The target was a eukaryotic DUF2470 domain-containing protein.

Target sequence: MSDQQEAVKQRIMKHMNEDHADSLSAYLQHYHGLSTGEIKQAQLTDLSDEGMYITPDTAAGHSYLVKFTPPLQNLEGIRPRVIAMAKEAQEGIKG

Starting binder: SDMAIIREQMKRARKQKRKLKKVRRELKRVRRELKRKGGKSERLDREIERLRRKIRRMKEEFMKEVMGEMKGVLSPASLERLEKLILWVL

Here is the predicted structure of the unmutated complex.
């Protein structure tokens, strides 16, 4: 991964942690079956072409892999993928 | 042009983001207070949930308003592009 790609990754992670915290909780509830009623906060700890590593406050020190299916081919696909997954997760929770 | 309209709507979105930032700062303060009390306060738990719901409502209402106003104004492709930009920004 180039230095430019690493910088983009870190900016995306910061943005998601600062502005999309509810999406992080929704990913955990929808894709891993965790109760969002117990999770007060979740943190995105790593982001790769394979998925998002998210740690809930209820399980400090444990990261859940929320997979990209299929994996991303490049960093340019991160934003549309996480947006689509957020919509899916929020709809699944409302169900 | 659709590009000019999208730029105008993104000015609105950035203004909404400033309002959201105020609520997000309050949420951060309440979370900090809860941590200081050892994570045990039913009142603060309820306040956290209230603020999280407020943020969700503010985002959803803004999106519904903009998408409704721009339907029939922007091409379907431009409308979809605008939706994705707002979802990322807010």
């Amino acid at each position: 991964m180039s230095d430019q790609q690493e910088a983009v990754k870190q900016r995306i992670m910061k943005h998601m942690n600062e502005d999309h915290a509810d999406s992080l909780s929704a990913y955990l509830q929808h894709y891993h079956g965790l109760s969002t009623g117990e999770i007060k906060q979740a943190q995105l700890t790593d982001l790769s072409d394979e998925g998002m590593y998210i740690t809930p406050d209820t399980a400090a020190g444990h990261s859940y892999l929320v997979k990209f299916t299929p994996p991303l081919q490049n960093l340019e696909g991160i934003r549309p993928r996480v947006i689509a997954m957020a919509k899916e997760a929020q709809e699944g929770i409302k169900g | 042009s659709d590009m000019a309209i999208i730029r105008e709507q993104m000015k609105r979105a950035r203004k909404q983001k400033r309002k959201l930032k105020k609520v997000r700062r309050e949420l951060k303060r309440v979370r900090r207070e809860l941590k200081r009390k050892g994570g045990k306060s039913e009142r603060l738990d309820r306040e956290i949930e209230r603020l999280r719901r407020k943020i969700r409502r503010m985002k959803e209402e803004f999106m519904k308003e903009v998408m409704g106003e721009m339907k029939g104004v922007l091409s379907p492709a431009s409308l979809e592009r605008l939706e994705k930009l707002i979802l990322w920004v807010l």

Every structure and effect reported here was computed, and none was measured.

Round 1 made R31F/I48M/K84N in the binder. R31, in helix 1, had hydrogen-bonded to the backbone of target K40 and rested against target Q41. I48, in helix 2, had no lasting contact, and K84, in helix 3, grazed target I83. For this binder, the set was predicted to help binding, and it became the running best. F31 lay against target loop residues K40, Q41 and D57, while M48 and N84 made only light contacts. Binder D45 and R52 also engaged target K40, though R52 left target I39 and binder E60 lost its salt bridge to target K94. A broad ring may suit these loops, but the mutations were not tested separately.

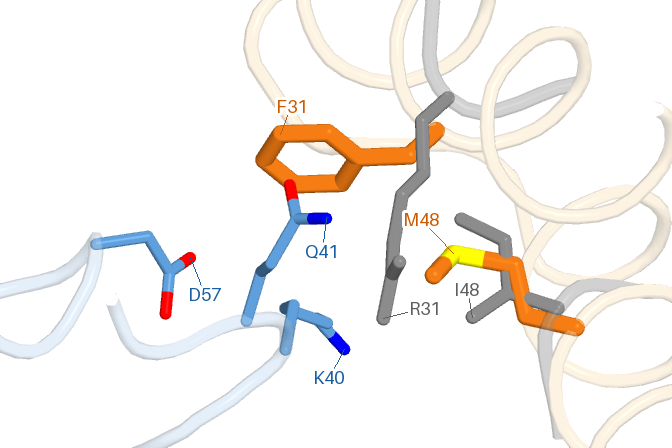
R31F and I48M near target K40, Q41 and D57, with old side chains in gray, new ones in orange and target residues in blue. Throughout, dashed lines are the polar contacts of just the one model drawn; a bond that most other predictions lack is treated as absent in the text.

Round 2 tried R24S/L90Y. R24, in helix 1, had held target D19 through a salt bridge, a backbone hydrogen bond and packing. The terminal L90 had brushed target D19 and H20. The computed effect on the target was a probable impairment. Y90 stayed peripheral and S24 lost hold of the target, presumably because serine lacks arginine's reach and charge.

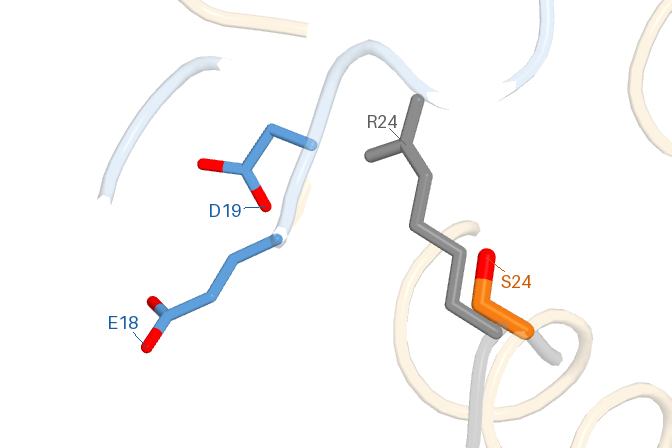
R24S beside target E18 and D19.

Round 3 changed the same residues with R24P/L90V, again replacing the arginine on target D19 and the leucine near target H20. The prediction was a likely setback. V90 touched as lightly as leucine had, and P24 made no lasting contact. Losing the hold on target D19 was again a plausible cause, and proline may also have strained the helix.

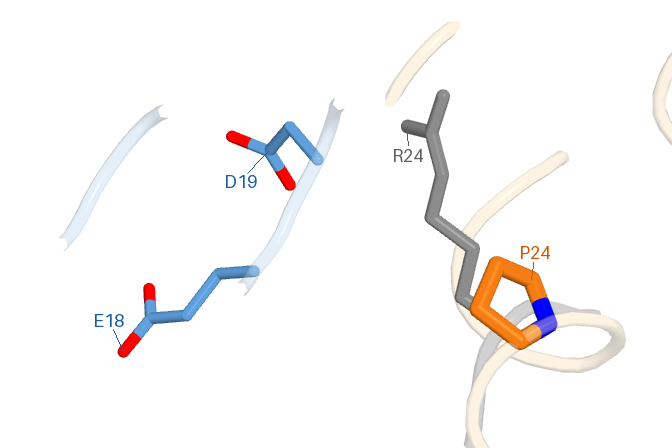
R24P beside target E18 and D19.

Round 4 introduced D45Y/K59E/E83S. In helix 2, D45 and K59 had formed salt bridges with target K40 and D22, respectively, while E83 in helix 3 had skimmed target K87. For this binder, the set was predicted to hinder binding severely. The variant could not be placed reliably, so its contacts were unknown. Removing both bridges and putting a negative charge near target D22 could account for the loss.

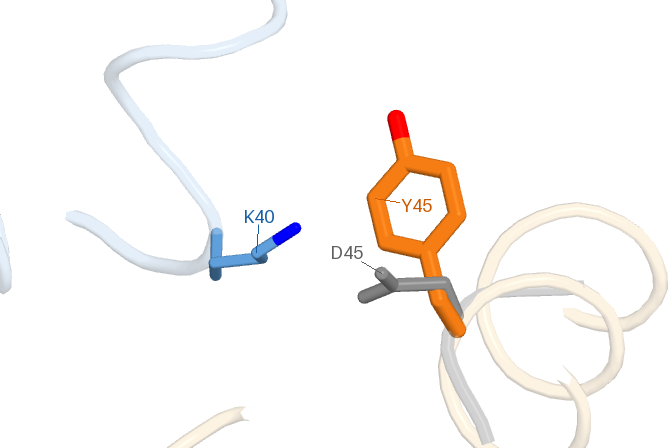
D45Y near target K40, with the variant overlaid on the earlier design's pose.

Round 5 tested K17H/V89A/L90F. K17, in helix 1, had made a salt bridge with target D19. V89 had brushed target H15 and D19, and L90 target D19 and H20. Modelled on the target, this was a probable impairment. H17 hydrogen-bonded to target D19 and leaned against it, while A89 and F90 remained marginal. A mostly neutral histidine may have been a poor substitute for lysine beside an acid.

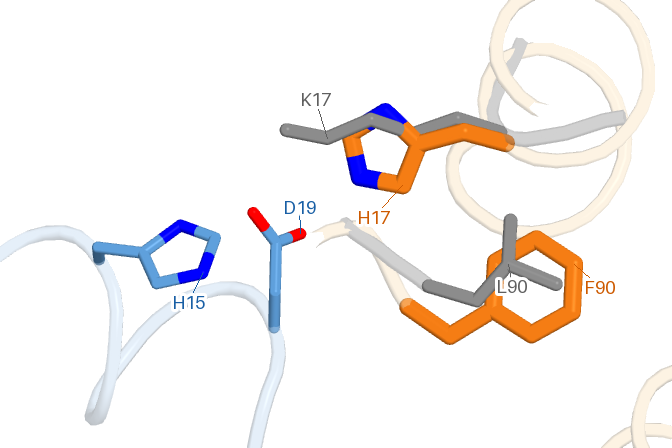
K17H and L90F near target H15 and D19.

Round 6 made K54E/V89F. K54, in helix 2, had no persistent contact, and V89 had only skimmed target H15 and D19. The pair was predicted to be a wash and was not kept. E54 and F89 were no more engaged than their predecessors, and binder W88 traded contact with target I83 for M16. Both mutated positions seemed to lie outside the main interface.

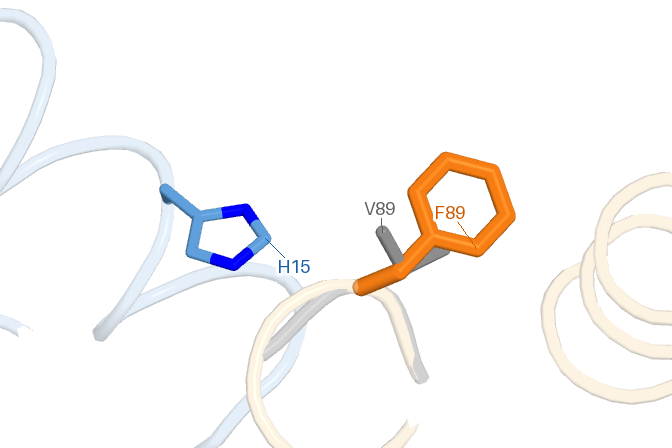
V89F near target H15.

Round 7 tried R24K/K59R/V89L. R24 and K59 had bridged to target D19 and D22, and V89 had lightly touched target H15 and D19. For this binder, the set was computed to be binding-neutral, leaving the running best unchanged. K24 retained only the hydrogen bond to the backbone of target D19. R59 also bonded to that backbone while keeping the bridge to target D22. L89 grazed target H15, and binder W88 gained target I12 and M16. These additions may have offset what position 24 lost.

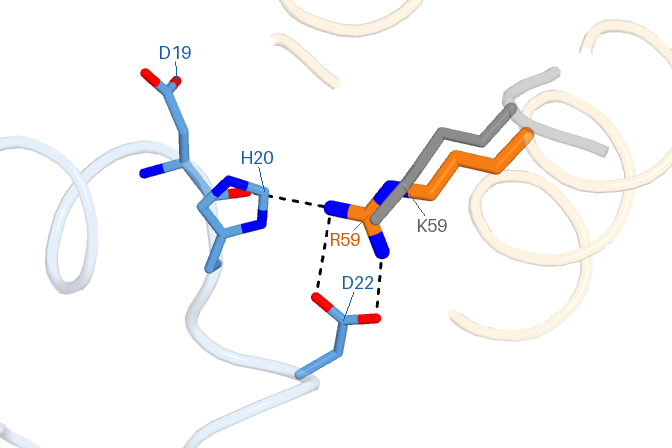
K59R beside target D19, H20 and D22.

Round 8 introduced K17Y/R24H, replacing both residues that formed salt bridges with target D19. The predicted result on the target was a probable impairment. Y17 hydrogen-bonded to target D19, H24 bonded to the backbone of target E18, and both rings rested against the aspartate. Neither made a salt bridge, suggesting that polar contact did not make up for positive charge here.

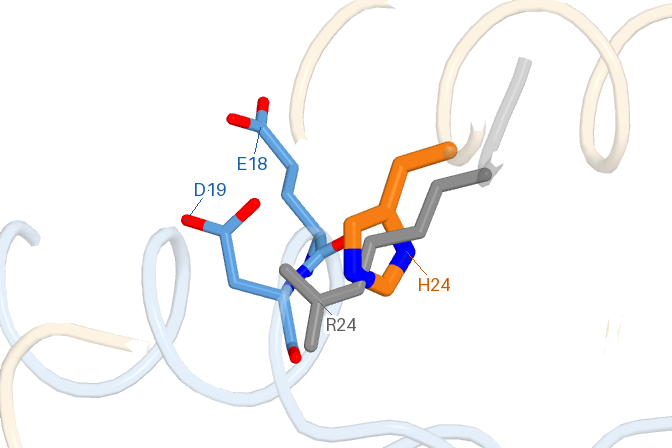
R24H beside target E18 and D19.

Round 9 tested K17R/R52W/L87I. K17 had paired with target D19, R52 in helix 2 had bonded to the backbone of target K40, and L87 in helix 3 had rested on target I83. The model made this a likely setback, and a large one. Yet R17, W52 and I87 preserved those interactions, with W52 adding target A21 and D22 and I87 adding target K87. Binder R24 and N84 gained contacts too. The contacts did not explain the drop.

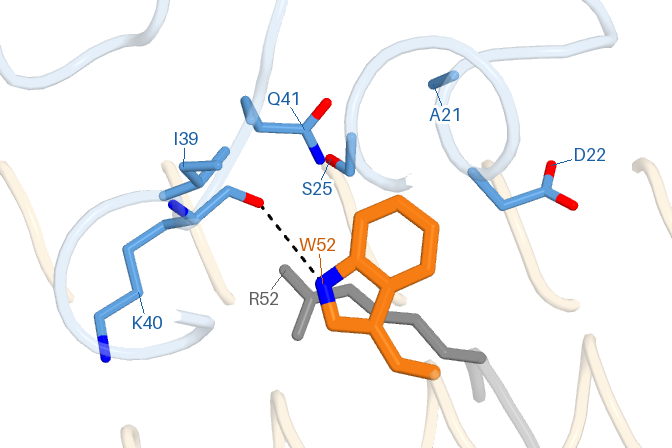
R52W among target A21, D22, S25, I39, K40 and Q41.

Round 10 made F31E/D45W/E60Y. F31 had covered target K40, Q41 and D57, D45 had bridged to target K40, and E60 in helix 2 had no lasting partner. For this binder, the set was predicted to hinder binding. E31 only grazed target Q41, W45 lay against target K40, and Y60 stayed unengaged. Losing the ring and the charge pair probably outweighed binder N84's new contacts with target I83 and K87.

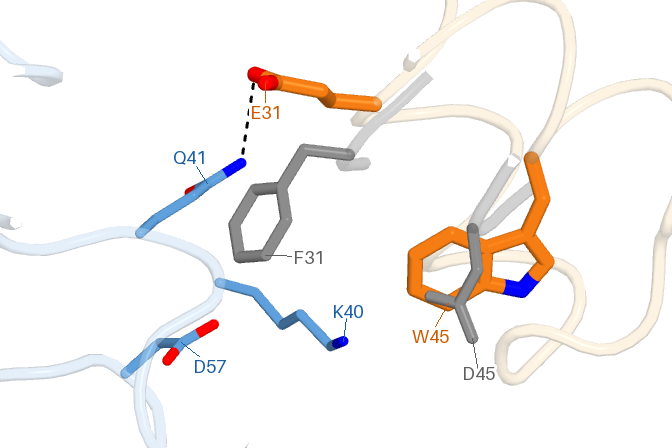
F31E and D45W near target K40, Q41 and D57.

Round 11 tried N84I/V89H in helix 3. N84 had brushed target I83 and K87, and V89 target H15 and D19. On the target, the computed outcome was a probable impairment, this time severe. No dependable binding arrangement emerged, and the faint original contacts offered no explanation for so large a loss.

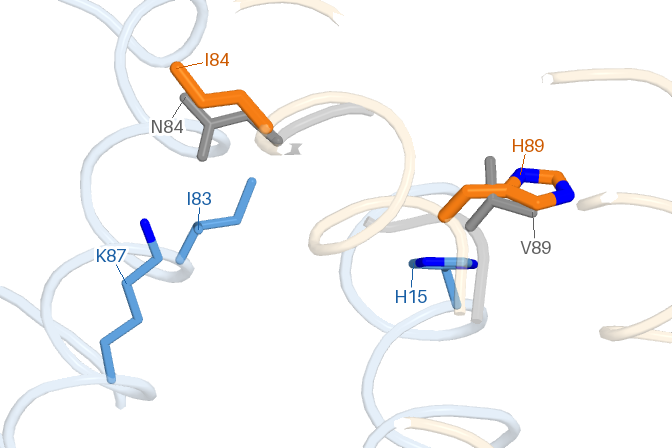
N84I and V89H near target H15, I83 and K87, with the variant superimposed on the earlier design's pose.

Round 12 introduced F31L/E83L/N84D. F31 had spanned target K40, Q41 and D57, E83 had grazed target K87, and N84 had grazed target I83 and K87. This was likely a setback for predicted binding. L31 kept only target Q41, and L83 lost contact. D84 leaned on target I83 and bridged to target K87, and binder M48 settled against target K40, but binder K59 lost its bridge to target D22. That loss and the reduced coverage at position 31 may have outweighed the gains.

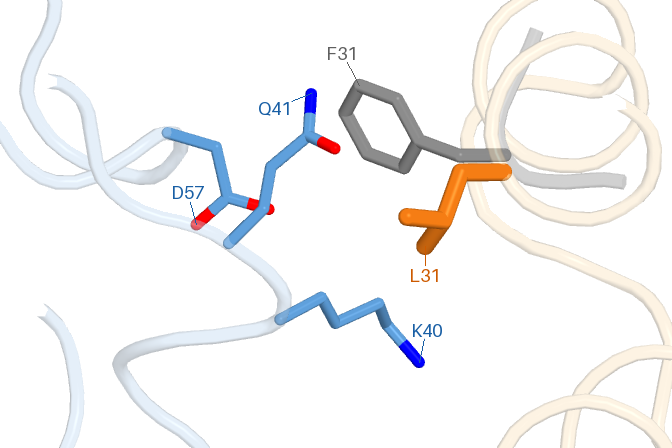
F31L near target K40, Q41 and D57.

Round 13 tested F31V/E83W/L87V. F31 had lain across the target's K40 and D57 loops, E83 had skimmed target K87, and L87 had rested on target I83. For this binder, the set was predicted to hinder binding greatly. V31 reached only target Q41. W83 and V87 both met target I83, while binder W88 lost target V82. Poorer packing at both sites may have contributed.

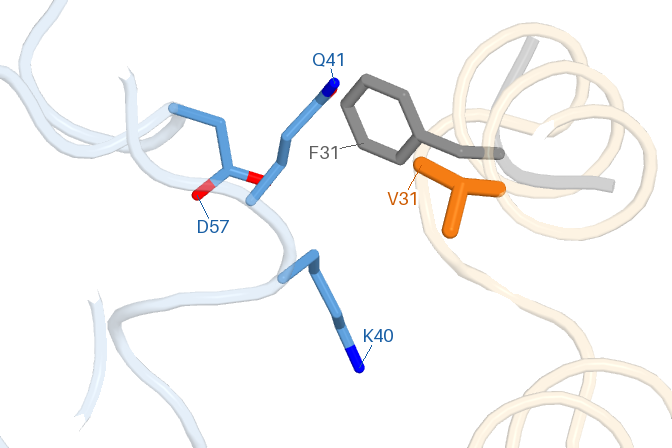
F31V near target K40, Q41 and D57.

Round 14 made L34E/K59R/E83W. L34, in helix 1, had lain against target K40, K59 had paired with target D22, and E83 had brushed target K87. The modelled effect on the target was a probable impairment. E34 added a salt bridge to target K40, and the backbone of binder G39 bonded to the same residue. W83 stayed marginal, and R59 merely grazed target H20. Losing the bridge to target D22 may have mattered, though R59 had kept it in round 7, so arginine itself was not clearly at fault.

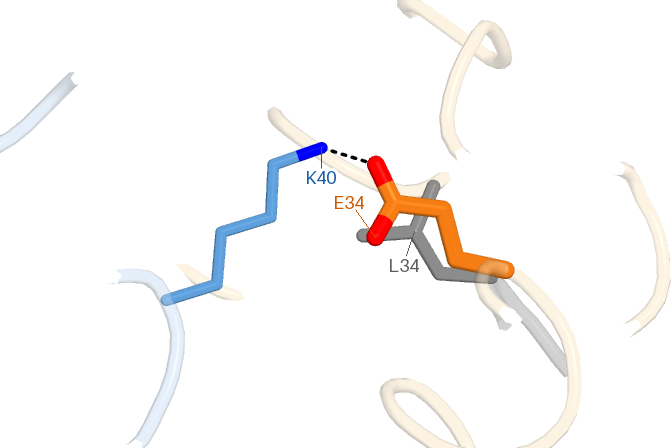
L34E beside target K40.

Round 15 tried R52K/L85E. R52 had hydrogen-bonded to the backbone of target K40, and L85 in helix 3 had no lasting contact. The pair was predicted to be an improvement and was carried forward as the running best. K52 kept the bond, E85 stayed off the target, and binder W88 gained target M16. That contact had also appeared in neutral rounds, so the source of the gain remained unclear.

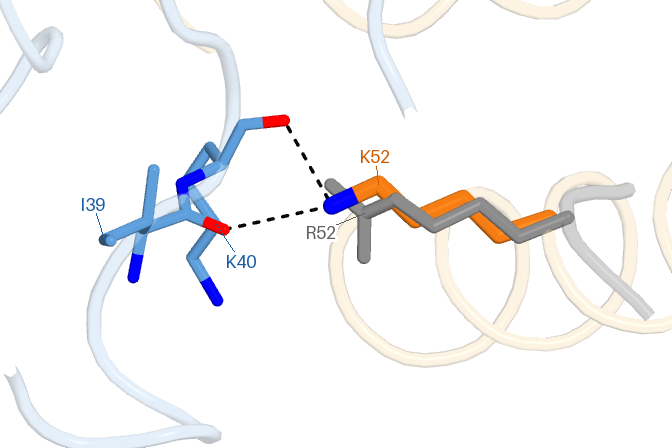
R52K beside target I39 and K40.

Round 16 introduced Q16E/R56S, in helices 1 and 2, where neither residue had consistently touched the target. For this binder, the pair was predicted to be binding-neutral and was not kept. E16 and S56 also stayed clear, which probably explained the tolerance.

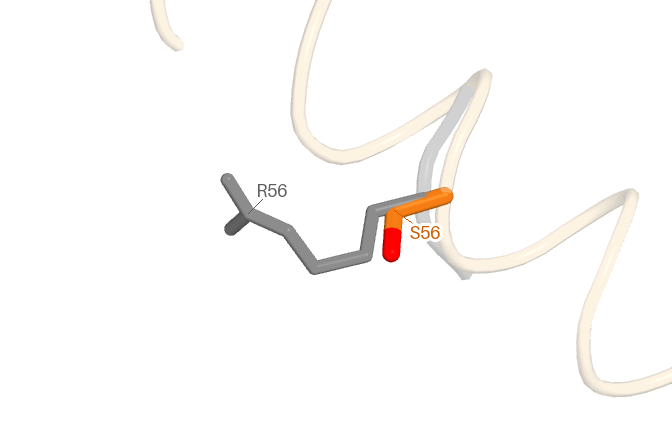
R56S, with no target residue near enough to draw.

Round 17 tested L27K/L90F. L27, in helix 1, had grazed target Q41, and L90 target D19 and H20. The prediction on the target was a probable impairment, and a large one. K27 brushed target K40, and F90 remained peripheral. Binder R24 moved its salt bridge from target D19 to D22, binder K52 lost its bond to target K40, and binder E60 paired with target K94. A new positive charge near the target's K40 may have shifted the binder, though F90 had also featured in an earlier loss.

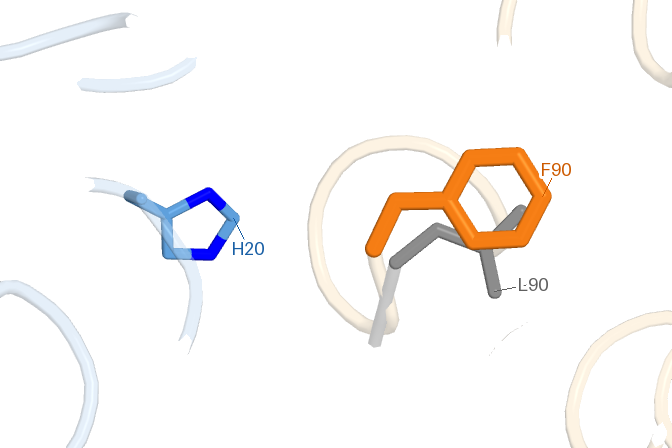
L90F near target H20.

Round 18 made Q16E/E42A, in helices 1 and 2, at positions without persistent target contact. The computed outcome was likely a wash, and the running best stood. Neither E16 nor A42 engaged the target, consistent with both lying outside the interface.

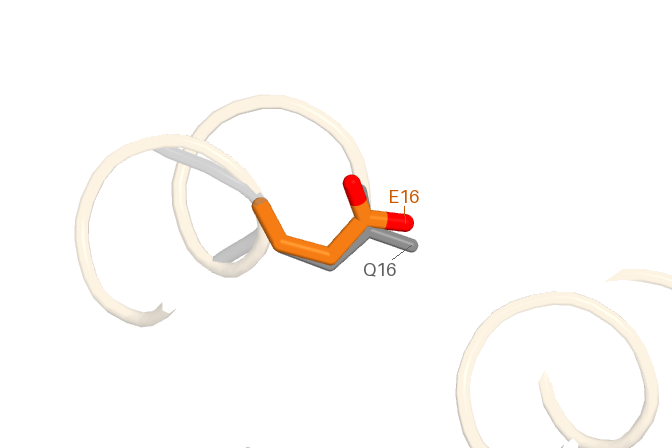
Q16E, with no target residue close enough to show.

The best design overall came from round 15 and carried R31F/I48M/R52K/K84N/L85E. It was predicted to bind far better than the starting binder, with a confidently modelled interface.

Final binder: SDMAIIREQMKRARKQKRKLKKVRRELKRVFRELKRKGGKSERLDREMERLKRKIRRMKEEFMKEVMGEMKGVLSPASLERLENEILWVL

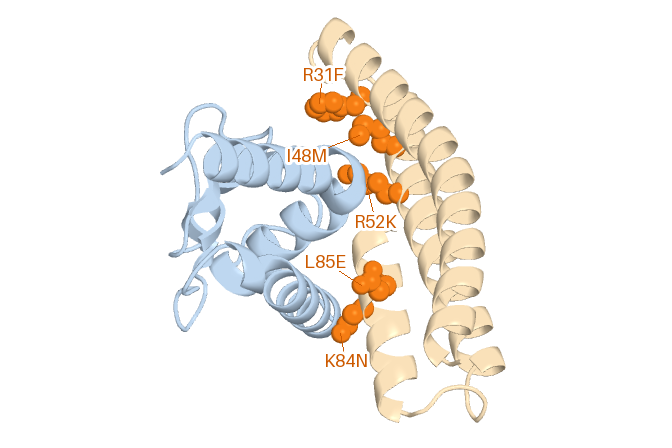
The whole final complex, with the target in pale blue, the binder in pale orange and side chains that differ from the start as orange spheres.

The predictions favored long, positively charged side chains facing the target's helical acidic patch: binder K17 and R24 for target D19, and K59 for target D22. At the target's loops, they favored an aromatic ring at binder position 31 across K40, Q41 and D57, with binder D45 pairing with the K40 side chain and binder K52 bonding to its backbone. In helix 3, the favored design placed N84 and L87 against target I83 and paired E83 with target K87. Its W88, never mutated, lay against target H15, M16, R79 and V82 and made backbone hydrogen bonds with target H15 and H20.

The predictions argued against uncharged replacements at binder positions 17 and 24, smaller or acidic residues at 31, and aromatics at 45. Every variant that changed binder E83, L87 or L90 also fared worse, as did the one with lysine at 27, while binder positions 16, 42, 54 and 56 tolerated the changes tried. Since mutations always came in groups, these preferences remain inferences, and extra contacts alone did not reliably improve predicted binding.